# Reading a nanobody interface on a bacterial glutaredoxin domain

The target is a bacterial glutaredoxin domain-containing protein, and the nanobody covers a surface formed by several loops, neighboring helices and a little of a strand. This patch offers nonpolar side chains, exposed backbone and some charged groups.

Target sequence: MTVKVFALSTCPYCRMTRKYLDENAVAYDVVEVDLLEGQARTDAIDEVKRLSGGSSFPVVIIGDEVIVGFNKKRIKELLGL

Starting nanobody: EVQLLESGGGEVQPGGSLRLSCAASGFTVSLRAMSWYRQAPGKQREWVSTIDPDGGTDYAESVKGRFTISRDNAKNTLYLQMSSLRAEDTAVYYCATDDEWLVTTDLNGGMKYWGQGTLVTVKP

Co-folded model of the target and the binder:
């Protein structure tokens, strides 16, 4: 089961999400979109829009499921925590 | 009406300590994520620390181990205890929050409510 997080470095909900994943020893990839530049930033924003329908953060992808926003209950359900 | 008022800033020598306060009115601090941000002259505002409603805390790497965020629910006040201060900590410090139901931040957005800031100067 793969876990990926699109985040902003200044976003407290992104930090709370990552802290929850860390506390539960969940391995994940993170993309801090606001720290990216040039095409990498554009590509990341486009991917976020494709996956979530918007540009609100965090966006958490667990396998085929997409969670928009800080949602510990949904993360717990999908990962069996 | 949500209001946030920071205090406790001032001048301090390197290695010194300060405690910043953020008096909140119009909402209950323990029911929301409460954050500290800072902005040095000529730089972008950066996140410093957050305490979530469950009491969980997190810190920017540059301040981890030196700063402690806390709150006093009876006084409805957020704190930032700063220790081992360095010249690079010189900035205007802001407390910030959102409406209680918010769980996201937009790419070009930020926190909805901000204080006016309190200046911390660490002398060279």

The nanobody's CDR3 loop runs along target S55 to F57 and V68 to F70. CDR1, CDR2 and the framework cover the stretch from target T10 to K19, and CDR2 also reaches target K72. Numbering is sequential along each chain, not by an antibody scheme. All structures and effects come from computed models and their comparison, not from measurement.

## 1. T57E

In CDR2, the backbone of T57 hydrogen-bonds to target K19. T57E leaves predicted binding about unchanged and is not kept. The glutamate only grazes K19, so the lost bond may matter little.

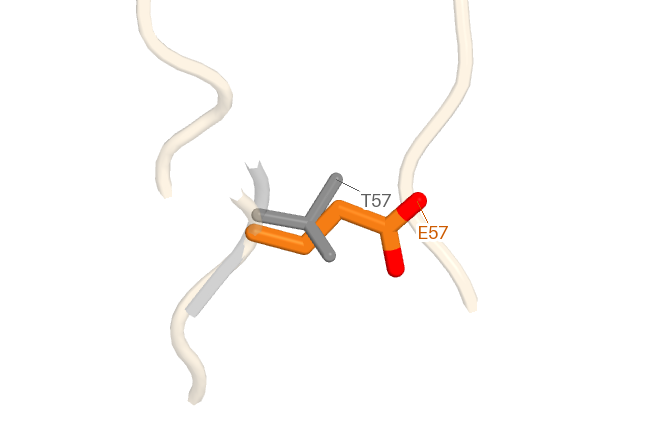
T57E, with no target residue near enough to draw; close-ups show old side chains in gray, new ones in orange and target residues in blue. In every panel, a dashed line is a polar contact in that particular model; the text follows the consensus of the predictions, so the two can differ.

## 2. D58F+V103F

CDR2's D58 brushes target R15, while CDR3's V103 rests against target G69 and F70, bonding backbone to backbone with F70. With D58F+V103F, the modelled hold is looser.

F58 meets target M16 and K19. F103 keeps the backbone bond but trades G69 for target Y13, and binder T104 loses target F57. Either substitution could be responsible, and neither is kept.

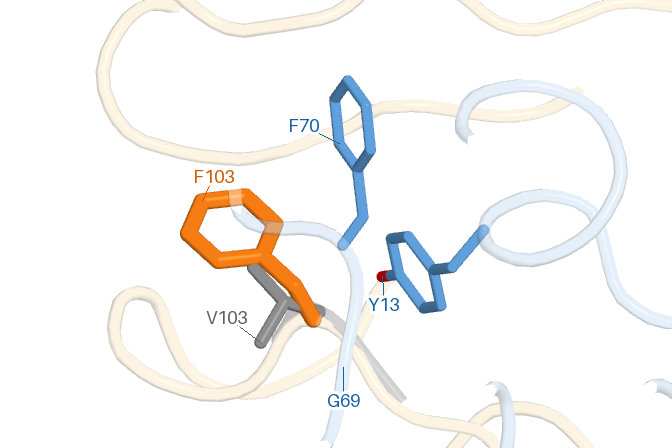
V103F beside target Y13, G69 and F70.

## 3. D98Y+T104M

In CDR3, D98 lies against target Y13 and hydrogen-bonds to it, while T104 contacts target S56, F57 and V68. For D98Y+T104M, the predicted outcome is a large loss of affinity.

The candidate cannot be placed reliably on the target, so its contacts are unknown. Crowding by the larger side chains is only a possibility. The starting design stays.

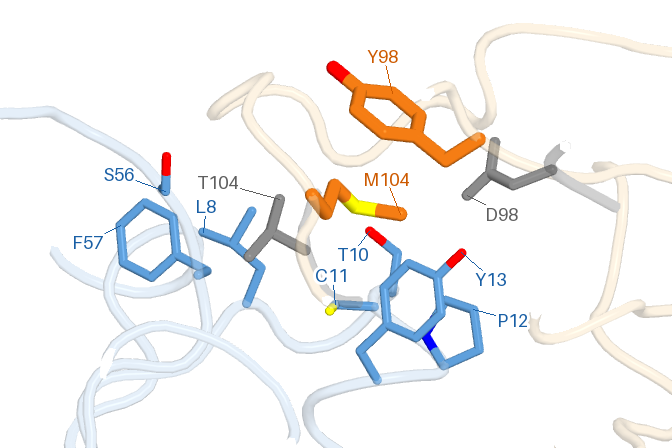
D98Y+T104M with target residues including Y13, S56 and F57.

## 4. L102S

L102 in CDR3 makes only glancing contact with target Y13. The takeaway for L102S is that predicted binding improves greatly, making this the best design so far.

Serine also just skims Y13, so contacts do not explain the gain. A small polar residue may suit a position where leucine finds little to bury itself against.

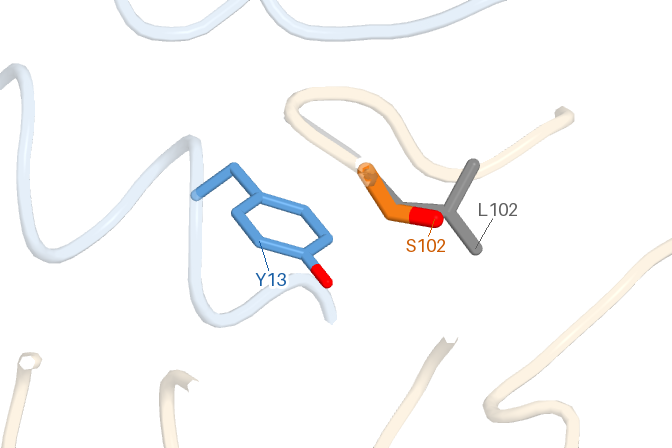
L102S next to target Y13.

## 5. V103L

With S102 carried forward, this candidate alters binder V103, which sits against target G69 and F70. V103L is predicted to weaken binding sharply and is dropped.

Leucine retains the contact and backbone bond with F70 but loses G69. Valine is shorter and branches closer to the backbone, a shape that probably fits this spot better.

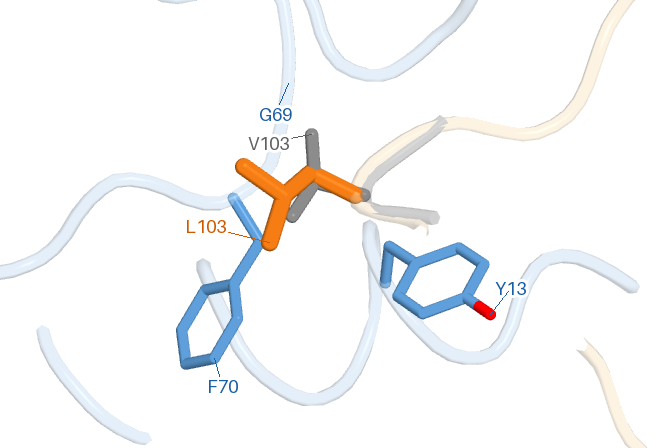
V103L with target Y13, G69 and F70.

## 6. V103W

The same valine, lying over target G69 and F70, now becomes tryptophan. Under V103W, the computed grip is far looser.

No dependable bound arrangement emerges. The large ring system may be hard to accommodate where the two backbones meet, and valine stays.

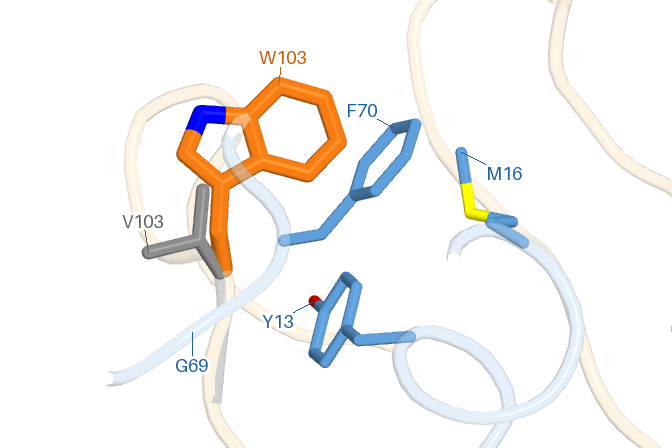
V103W among target Y13, M16, G69 and F70.

## 7. V103A+L107I

Binder V103 covers target G69 and F70. Farther along CDR3, L107 nestles against target I45 and F57, and its backbone bonds to that of target S55. For V103A+L107I, the prediction is a large loss of affinity.

Both new residues keep the same partners, so the contacts offer no explanation. Alanine may fill its space less fully, or isoleucine's branching may fit poorly. The pair is set aside.

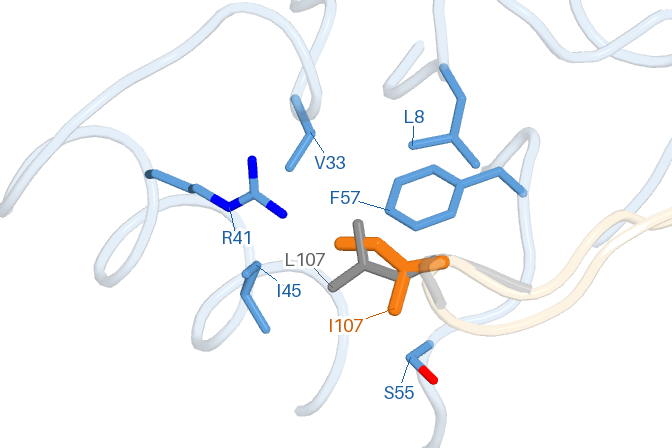
L107I with target residues including I45, S55 and F57.

## 8. T104I

Binder T104 touches target S56, F57 and V68. The takeaway for T104I is that modelled binding deteriorates, so threonine remains.

Isoleucine keeps only S56. Both residues branch near the backbone, which suggests that threonine's smaller size or its hydroxyl is what suits this site.

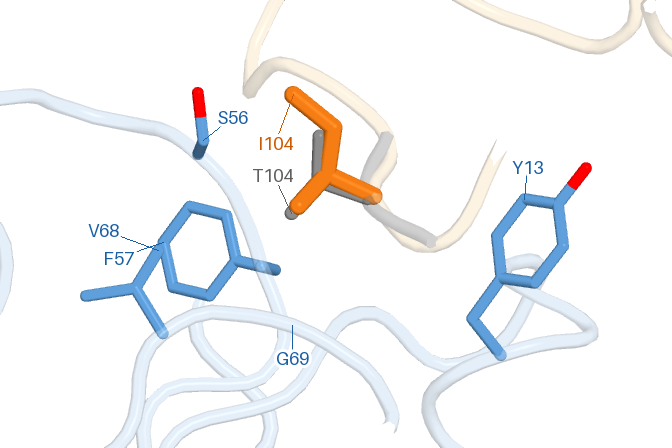
T104I near target S56, F57 and V68.

## 9. D58E+T105M

Binder D58 scarcely reaches target R15. In CDR3, T105 contacts target C11 and shares a backbone hydrogen bond with target F57. D58E+T105M strengthens predicted binding, and both substitutions join L102S in the best design so far.

E58 lies against target R15 and K19. M105 keeps threonine's interactions and extends to target L8 and T10, although binder D98 and T104 lose packing with target Y13 and F57, respectively. A longer acid near basic residues and a flexible nonpolar chain near leucine are both plausible benefits, but their effects cannot be separated.

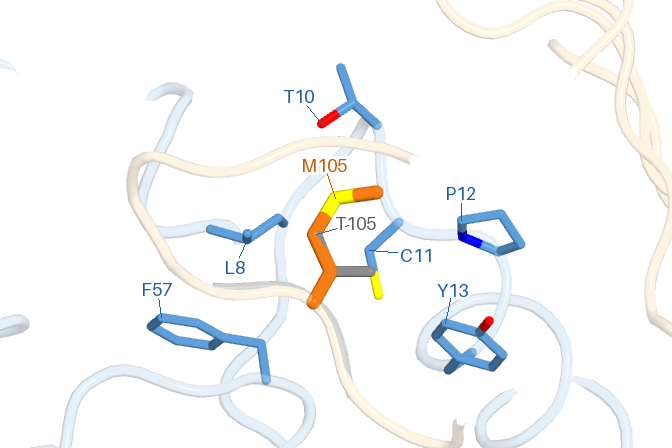
T105M with target residues including L8, T10, C11 and F57.

## 10. D52L

D52 in CDR2 leans on target M16. With D52L, the expected hold is looser, and aspartate is retained.

Leucine still meets M16. Binder T57 gains a backbone hydrogen bond and E58 a salt bridge, both to target K19, but E58 loses target R15 and binder M105 loses target T10. These shifts, or the removal of a negative charge near a basic surface, may outweigh any nonpolar benefit.

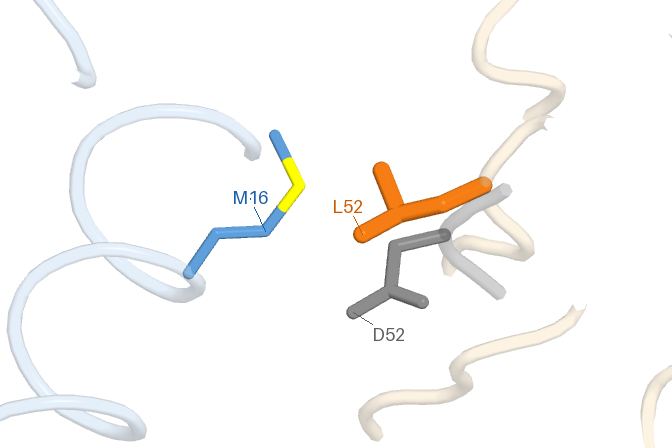
D52L beside target M16.

## 11. M105I+D106S

Binder M105 spans target L8, T10 and C11, and its neighbor D106 hydrogen-bonds to target S55. For M105I+D106S, the predicted outcome is a loss of affinity, and neither is kept.

I105 keeps C11 and the backbone bond to target F57, but exchanges L8 and T10 for target Y13. S106 only brushes target L8, S55 and S56. Elsewhere, binder S102 gains a backbone hydrogen bond to Y13 and T104 regains F57. The cost could lie in the shorter reach at 105, the missing bond at 106, or both.

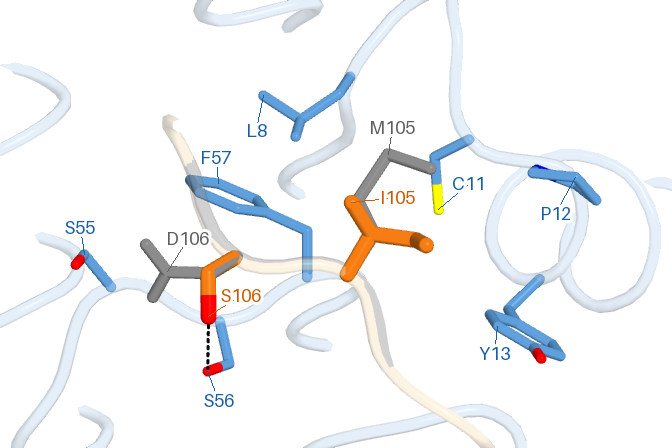
M105I+D106S near target L8, C11, Y13, S55 and S56.

## 12. D54R

D54 in CDR2 forms a salt bridge with target K72. The takeaway for D54R is that computed binding holds roughly steady, and the best design so far stands.

Arginine puts a positive charge near the lysine, while binder S102 settles against target Y13. The bridge may contribute little, as is common for solvent-exposed charge pairs, or the added contact may offset its loss.

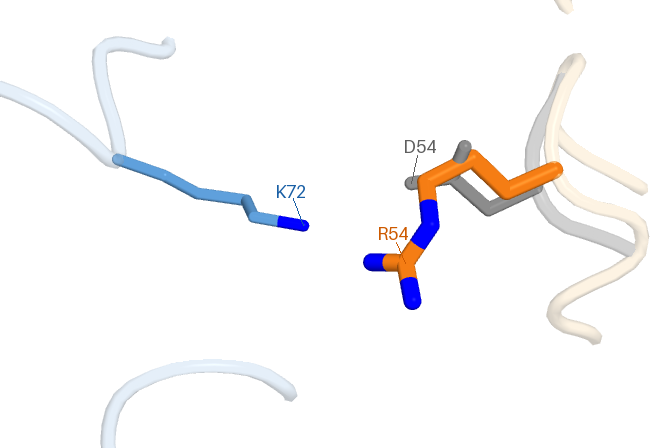
D54R beside target K72.

## 13. V103F

Binder V103 still lies against target G69 and F70, and phenylalanine now replaces it with no accompanying substitution. V103F weakens predicted binding and is not kept.

F103 retains G69 and the backbone bond but no longer packs against F70. As with leucine, preserving the bond seems insufficient without valine's fit.

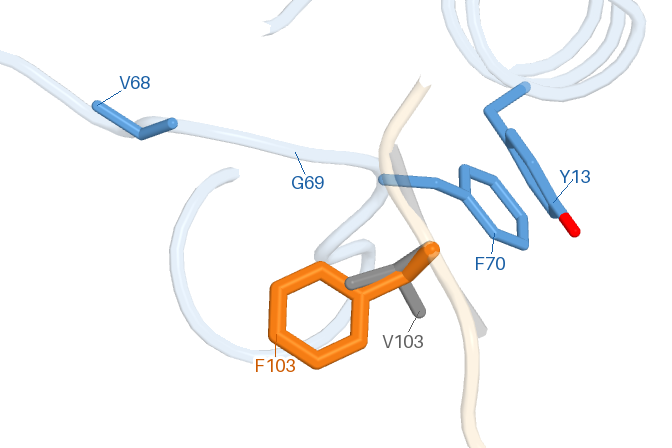
V103F with target Y13, V68, G69 and F70.

## 14. A33L

A33 in CDR1 touches target M16. With A33L, the modelled hold is tighter, and this becomes the best design so far.

Leucine contacts target P12 and Y13 instead. In CDR2, T50 picks up M16, D52 forms a salt bridge with target K72, and the T57 backbone bonds to target K19. Binder E58 loses target R15, and D106 loses its bond to target S55. Covering the proline and tyrosine rings with a nonpolar side chain probably helps, perhaps along with the CDR2 adjustments.

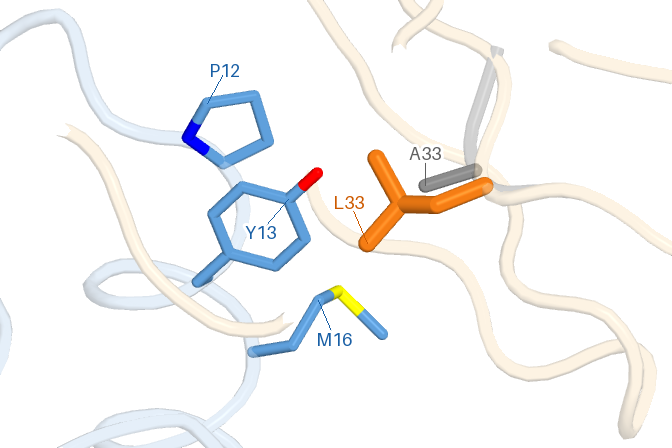
A33L with target P12, Y13 and M16.

## 15. M105F

Binder M105 now contacts target L8 and C11, with its backbone bonded to target F57. For M105F, the prediction is a loss of affinity, so methionine stays.

Phenylalanine keeps these interactions and adds target T10, P12 and Y13. However, binder T104 loses F57, and D106 switches its hydrogen bond from target S56 to S55. The rigid ring may win its contacts by unsettling its neighbors.

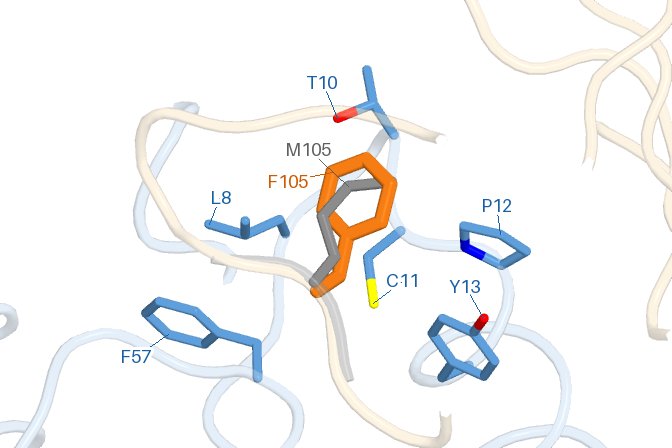
M105F among target L8, T10, C11, P12, Y13 and F57.

## 16. L33F+S35Y

In CDR1, L33 covers target P12 and Y13, while S35 hardly reaches P12. The takeaway for L33F+S35Y is that predicted binding deteriorates severely, and the pair is dropped.

Both rings contact P12, and F33 trades Y13 for target M16. In the nanobody framework, Y37 loses its hydrogen bond and packing with target T10, and W47 loses target R15. The combined bulk may prop the framework away from the target.

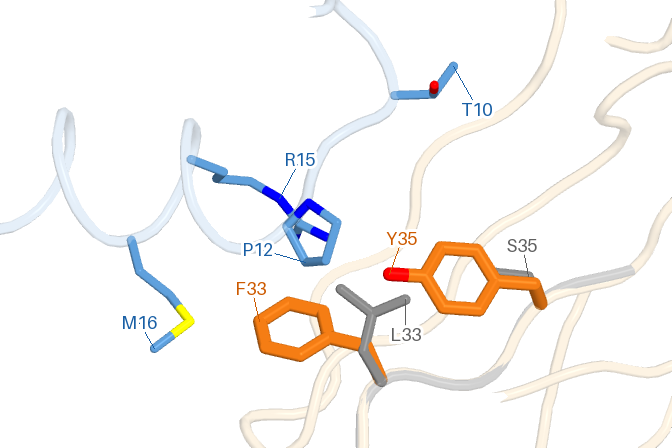
L33F+S35Y with target T10, P12, R15 and M16, the old binder overlaid on the new pose.

## What this target wants from a binder

The best design overall carries A33L+D58E+L102S+T105M and is predicted to bind far better than the start, with a confidently modelled interface.

Final nanobody: EVQLLESGGGEVQPGGSLRLSCAASGFTVSLRLMSWYRQAPGKQREWVSTIDPDGGTEYAESVKGRFTISRDNAKNTLYLQMSSLRAEDTAVYYCATDDEWSVTMDLNGGMKYWGQGTLVTVKP

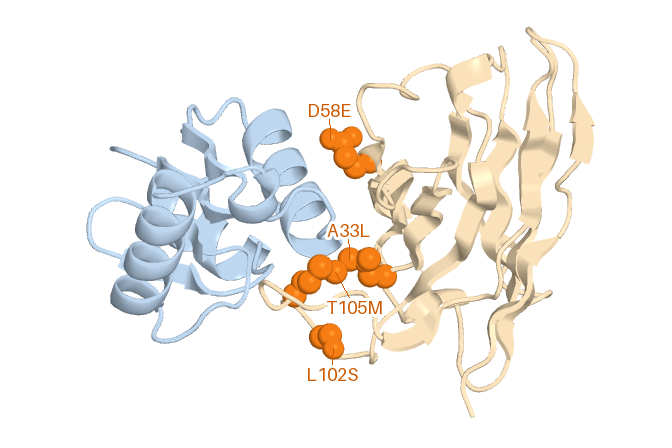
The final complex, with the target in pale blue, the binder in pale orange and side chains that differ from the start as orange spheres.

The predictions favor a CDR3 whose backbone at 103, 105 and 107 pairs with target F70, F57 and S55. Along it, they prefer serine at 102, compact valine at 103, threonine at 104 and flexible methionine at 105. D98, D106 and L107 appear worth keeping, though each is replaced only alongside another substitution.

Outside CDR3, the models favor leucine at 33 against target P12 and Y13, aspartate at 52 near target K72, and framework Y37 and W47 seated on target T10. Glutamate at 58 is supported only together with M105, while positions 54 and 57 tolerate the substitutions tried.

The predictions argue against larger residues at 103, isoleucine at 104, phenylalanine at 105, leucine at 52 and paired aromatics at 33 and 35. On this surface, added nonpolar bulk seems to help only where its shape fits.